The target was a CS domain-containing protein from Mesangiospermae.

Target sequence: MSEKLAPEKRHSFFHGSQKVFEWDQTLEEVNVYITLPPNVPTKLFYCKIQSKHVEVGIKGNPPYLNHDLSCPVKTDSSFWTLEDDTMHITLQKREKGYTWSSPIVGEGQLDPYSTDLEQKRLMLQRFQEEASNCSFFQLS

Starting minibinder sequence: SEFEIAKAKMSPEDRKMGLLYAPWFSLEEIRALLGKADENTPNGRRMATIMRMAIQEKKKELAQQ

Modelled complex:
Amino acid sequence: MSEKLAPEKRHSFFHGSQKVFEWDQTLEEVNVYITLPPNVPTKLFYCKIQSKHVEVGIKGNPPYLNHDLSCPVKTDSSFWTLEDDTMHITLQKREKGYTWSSPIVGEGQLDPYSTDLEQKRLMLQRFQEEASNCSFFQLS
Amino acid sequence: SEFEIAKAKMSPEDRKMGLLYAPWFSLEEIRALLGKADENTPNGRRMATIMRMAIQEKKKELAQQ
Repeated sequence: MSEKLAPEKRHSFFHGSQKVFEWDQTLEEVNVYITLPPNVPTKLFYCKIQSKHVEVGIKGNPPYLNHDLSCPVKTDSSFWTLEDDTMHITLQKREKGYTWSSPIVGEGQLDPYSTDLEQKRLMLQRFQEEASNCSFFQLS
Repeated sequence: SEFEIAKAKMSPEDRKMGLLYAPWFSLEEIRALLGKADENTPNGRRMATIMRMAIQEKKKELAQQ
């Protein structure tokens, strides 16, 4: 547990004033976080991940999200989980090493300056993880 | 040189990483990263090779301007 690493700030996607999801990324993955309504049985939530498309919703209702992805993902290694009241979608980038300005096509794109900063930050983070004796606690 | 030998042995993944660093960082920044790699460890030596390749590529870019 280290307080020296500043938490990576999640980006927010809004429709009007309503936050629809949060997201972040690494050089290899895009993570999408959706807060779920608490009074719906968990078995009714679904997420369909295709190479360039994602659909999320509650069975029997119009989709909550139904969008083309910014770039292709590897469907066989992309997945979703339920973590408390949050759906966490993990999208494996088909092309690693480049940042996405948004998970989905359309509005909500990070501006080019912010996208460039994200790229540099992720590359610096990767360098720190590889070049030091910092153990990946997922492996230790 | 030790670098040229190490460069010849780089994996394709490490080569891609070195090529990726050159356009996103200044020469001074890449040199600073190289100085932070602990070359007493295998991972540190690998990253130092990557940064040295990135320096080489950055110098090529600057010479073409």

All structures and binding effects described here were computed, and none was measured.

## Mutant 1: L33I

Binder residue L33, in helix 3, had no assignable contacts because the starting design could not be placed reliably on the target. The binder bearing L33I was predicted to engage the target less tightly than this starting template, which was retained. Its placement was also uncertain, so no contact explained the decline.

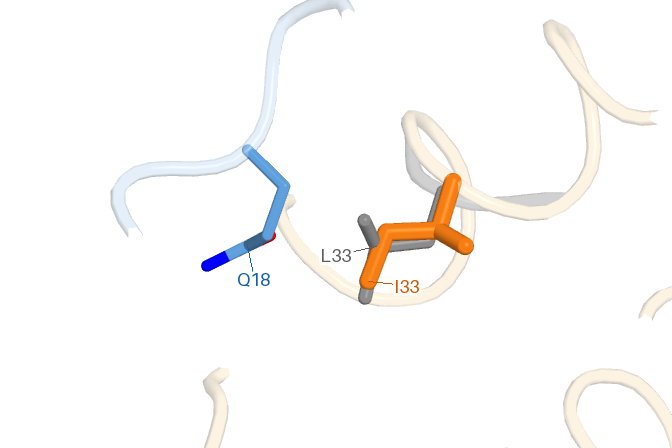
L33I near target Q18, with the old binder laid onto the new pose (old side chain gray, new orange, target residues blue). Throughout, dashed lines are the polar contacts of just the one model drawn; the text follows the consensus of the predictions, so the two can differ.

## Mutant 2: T41V+M51L

Neither loop residue T41 nor helix 4 residue M51 of the binder had known contacts. Predicted affinity following T41V+M51L stayed near that of the template, and the pair was not adopted. The binding mode remained unresolved, so little could be learned about either position.

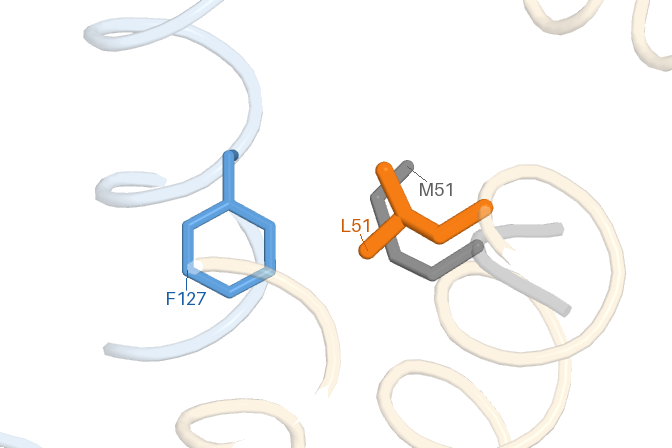
M51L with target F127.

## Mutant 3: W24F

Binder W24, in helix 2, likewise had no defined partner. For W24F, the prediction was a large improvement, and this mutant became the template. The binder now took up a credible position, with F24 resting against target Q119. The smaller ring may have fitted against the target helix where the bulkier indole could not.

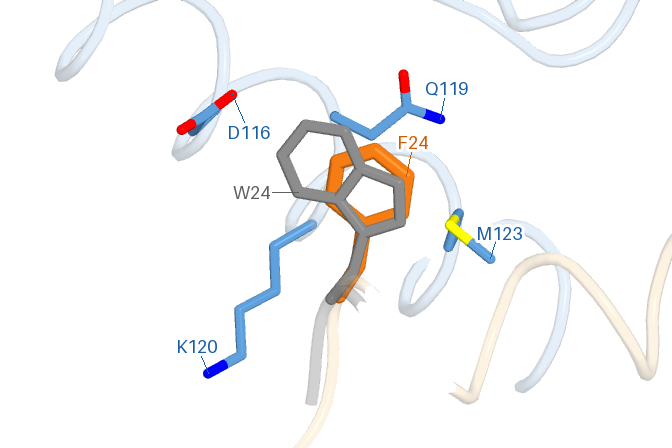
W24F with target D116, Q119, K120 and M123.

## Mutant 4: A32Q

Binder A32, in helix 3, grazed target M1. A32Q was flagged as a predicted affinity gain and was carried forward. Q32 lightly touched target L139 and S140, and binder E29 gained contact with L139. The longer polar side chain may have suited the target's C-terminal end, although such light contacts were thin evidence.

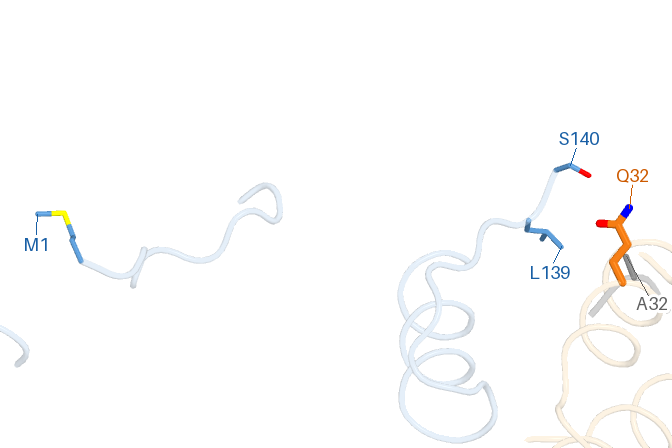
A32Q with target M1, L139 and S140.

## Mutant 5: F24Y

Binder F24 lay against target Q119. The binder bearing F24Y was expected to engage the target about as tightly as the template, which kept F24. Y24 contacted both D116 and Q119 of the target. A single six-membered ring appeared sufficient here, with no evident benefit from the hydroxyl.

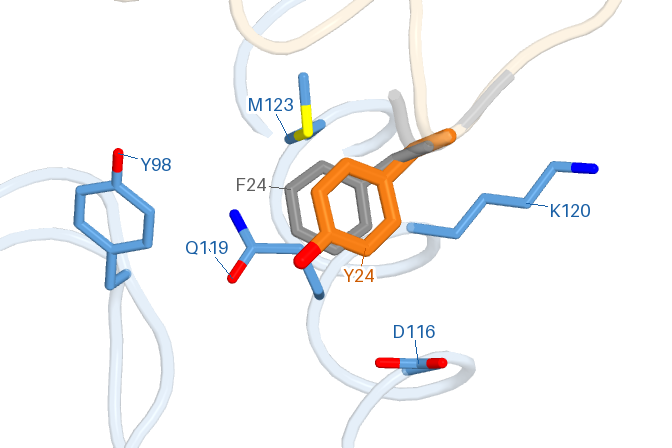
F24Y with target Y98, D116, Q119, K120 and M123.

## Mutant 6: Y21R

Binder Y21, in helix 2, leaned on target M123 and hydrogen-bonded to its backbone. Computed affinity following Y21R fell sharply, and the change was discarded. The binder could no longer be placed with confidence. A flexible, charged side chain was probably a poor substitute for a ring that both covered methionine and positioned a hydroxyl.

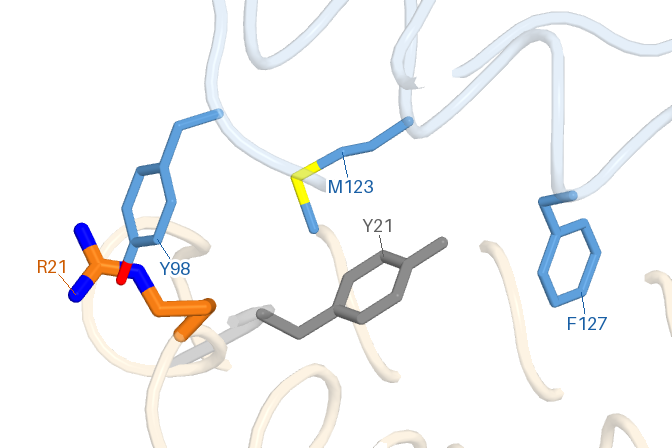
Y21R laid onto the earlier design's pose, with target Y98, M123 and F127.

## Mutant 7: Y21V

Y21V replaced the same tyrosine, with its hydrogen bond and nonpolar contact to target M123. The prediction was a large decline from the template, so Y21 stayed. Again no reliable binding mode emerged. Hydrophobicity alone was evidently insufficient, though neither replacement separated the value of the ring from that of the hydroxyl.

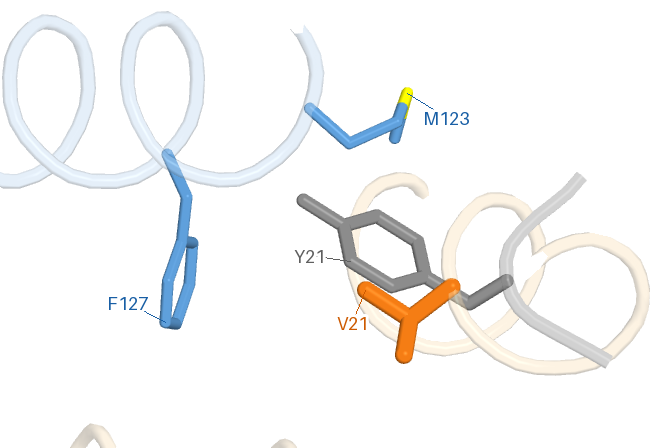
Y21V with target M123 and F127.

## Mutant 8: A37S

Binder loop residue A37 made marginal contact with target F127. A37S registered as a predicted affinity loss and was dropped. S37 still skimmed F127, and binder K36 gained contact with that ring. The contacts did not explain the loss, although a hydroxyl may have been unfavorable beside the nonpolar surface.

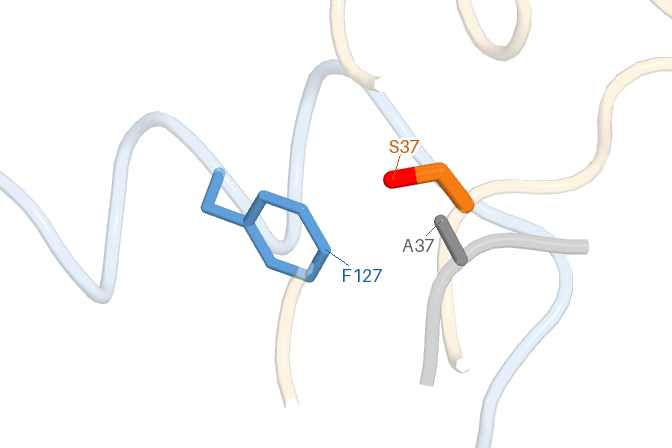
A37S with target F127.

## Mutant 9: R46K

Binder R46, in helix 4, formed a salt bridge with target E130. The binder bearing R46K was modelled as binding about as tightly as the template, which kept R46. K46 preserved the salt bridge, suggesting that either positive side chain could serve this glutamate.

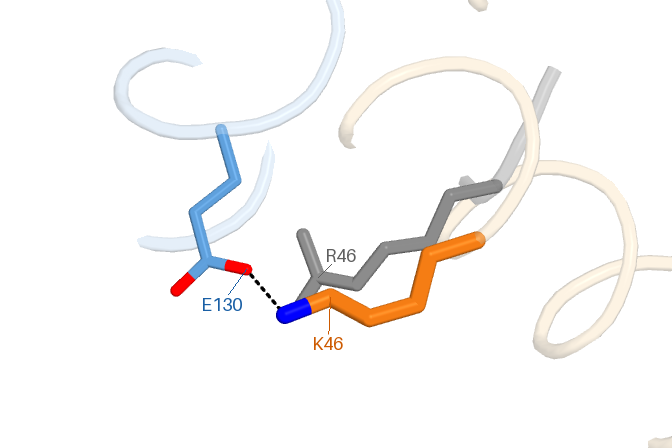
R46K with target E130.

## Mutant 10: E13D+P23K

Binder E13 and P23, both in helix 2, had no persistent contact with the target. Predicted affinity following E13D+P23K increased, and both changes entered the template. D13 remained out of contact, K23 brushed target Y98, and binder K36 gained contact with target F127. Replacing proline may have steadied the helix, but the gain could not be assigned to either change alone.

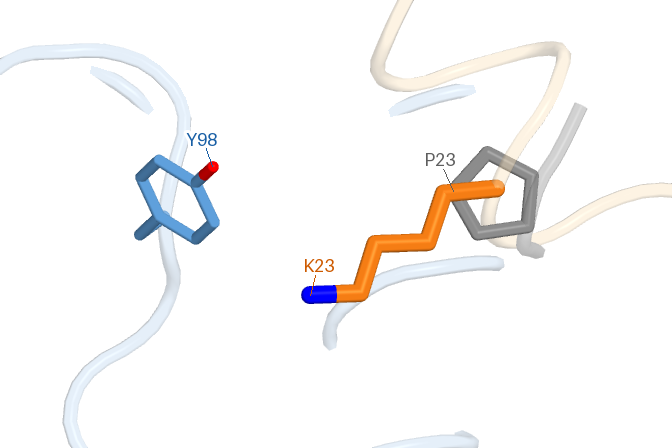
P23K with target Y98.

## Mutant 11: K16L

Binder K16, in helix 2, reached a target loop, where it formed a salt bridge with E95, hydrogen-bonded to the K96 backbone and lay along Y98. For K16L, the calculation showed no real departure from the template, and K16 was retained. L16 kept only a faint contact with K96. The lysine's polar bonds may have contributed little net binding, as is common when water competes for them.

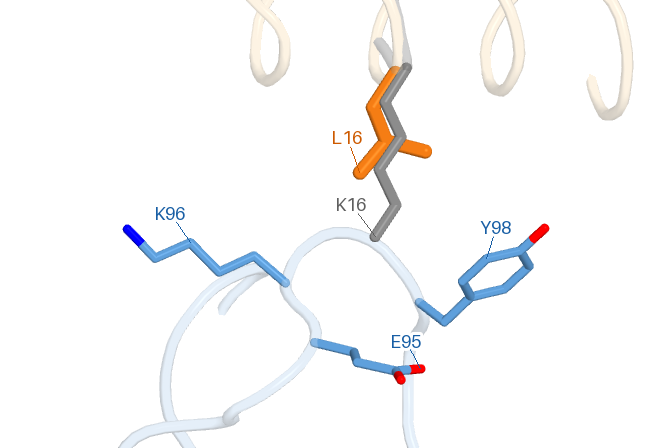
K16L with target E95, K96 and Y98.

## Mutant 12: K23V

Binder K23 lightly touched target Y98. K23V was marked as a predicted loss of affinity and was not kept. V23 had no lasting target contact. Valine lacks lysine's reach and, like the original proline, is less suited to a helix, so either property could have mattered.

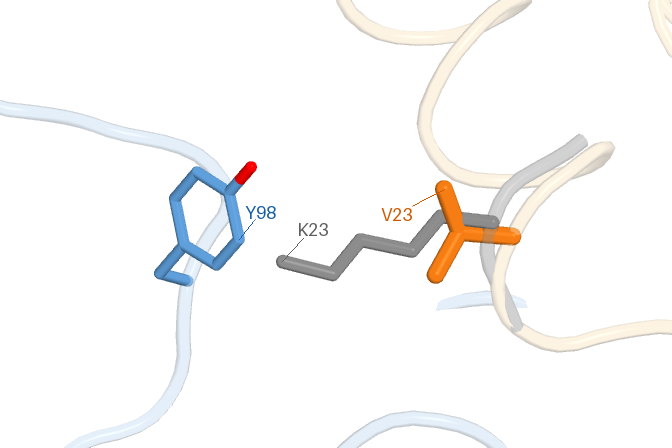
K23V with target Y98.

## Mutant 13: L33W

In the current template, binder L33 sat against L124 and F127 on the target helix. The binder bearing L33W was predicted to engage the target less tightly, and L33 stayed. W33 contacted the same residues, and binder D38 gained a hydrogen bond to target N133, but the salt bridge from binder E29 to target K120 was lost. The large indole may have shifted helix 3 from its preferred seat.

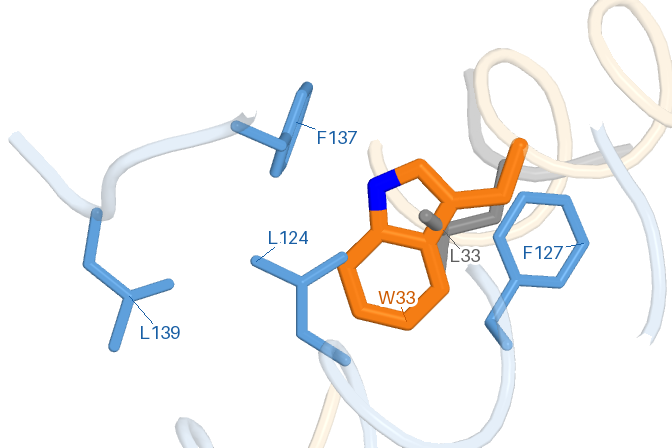
L33W with target L124, F127, F137 and L139.

## Mutant 14: I50M

Binder I50, in helix 4, made no sustained contact with the target. Computed affinity following I50M rose, and the mutant became the template. M50 also stayed clear of the target, and binder K36 lost its contact with target F127. The contacts offered no explanation; unbranched methionine may have improved the helix or the binder's internal packing.

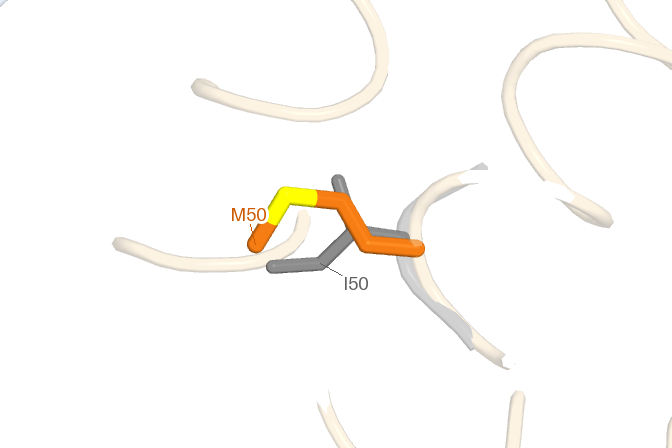
I50M, with no target residue close enough to be drawn.

## Mutant 15: D38N

Binder loop residue D38 grazed target A131 and S132. The prediction for D38N was essentially level with the template, which kept D38. N38 formed a backbone-to-backbone hydrogen bond with A131. That bond did not directly involve the side chain, and the negative charge appeared dispensable.

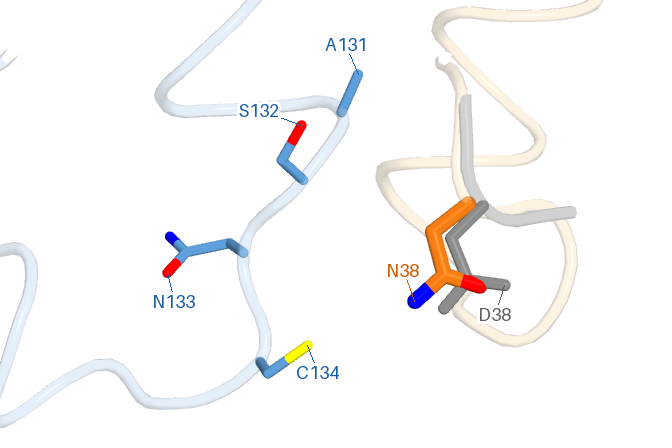
D38N with target A131, S132, N133 and C134.

## Mutant 16: K36Q

Binder K36, in helix 3, rested on target F136. K36Q was scored as roughly neutral for predicted affinity and was not adopted. Q36 lay against target F137 instead. Both side chains could plausibly lay their methylene groups on an aromatic ring, making the charge unnecessary.

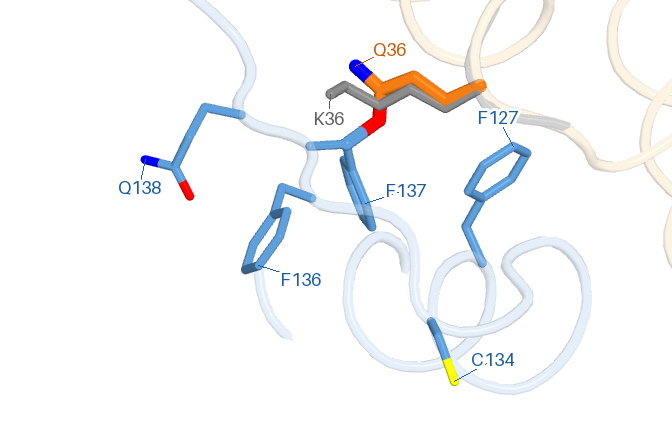
K36Q with target F127, C134, F136, F137 and Q138.

## Mutant 17: L33S

L33S changed the binder leucine that covered target L124 and F127. The binder bearing it was predicted to engage the target far less tightly than the template, and it was rejected. S33 kept contact with F127 but not L124, and the salt bridge between binder E29 and target K120 was lost. Small, polar serine probably left the hydrophobic patch underfilled. Since isoleucine and tryptophan had also fared worse, leucine's shape seemed to matter along with its hydrophobicity.

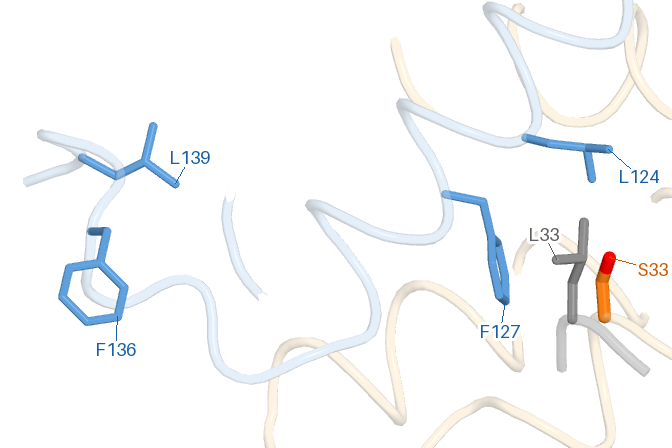
L33S with target L124, F127, F136 and L139.

## Design preferences of the target

The best design was mutant 14, which carried E13D+P23K+W24F+A32Q+I50M. It had a confidently modelled interface and was predicted to bind far better than the starting design.

Final sequence: SEFEIAKAKMSPDDRKMGLLYAKFFSLEEIRQLLGKADENTPNGRRMATMMRMAIQEKKKELAQQ

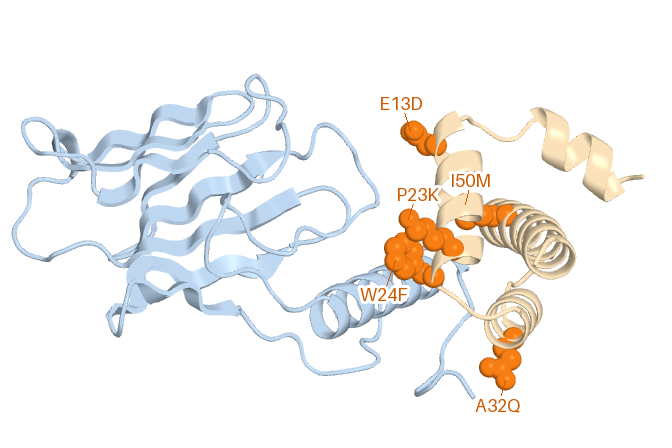
The final complex, with the target pale blue, the binder pale orange and side chains that differ from the start as orange spheres.

The predictions favored nonpolar coverage of the target helix from Q119 to F127. Binder Y21 on target M123 and binder L33 on target L124 and F127 were the most sensitive positions tested. Position 24 favored phenylalanine or tyrosine, with the final F24 lying against target Y98, Q119 and M123. Binder L20, F25, M47 and M51 completed this surface, although none was tested alone.

Polar contacts surrounded that core. Binder E29 paired with target K120, a bridge lost in two weaker position 33 mutants, and binder T41 hydrogen-bonded to target S132. Either arginine or lysine at binder position 46 served target E130. Charge appeared optional at binder positions 16, 36 and 38. The predictions also favored Q32, M50 and the D13/K23 pair, despite little or no direct target contact.

The changes the predictions argued against were tryptophan at binder position 24, arginine or valine at 21, valine at 23, serine at 37, and serine, tryptophan or, less certainly, isoleucine at 33.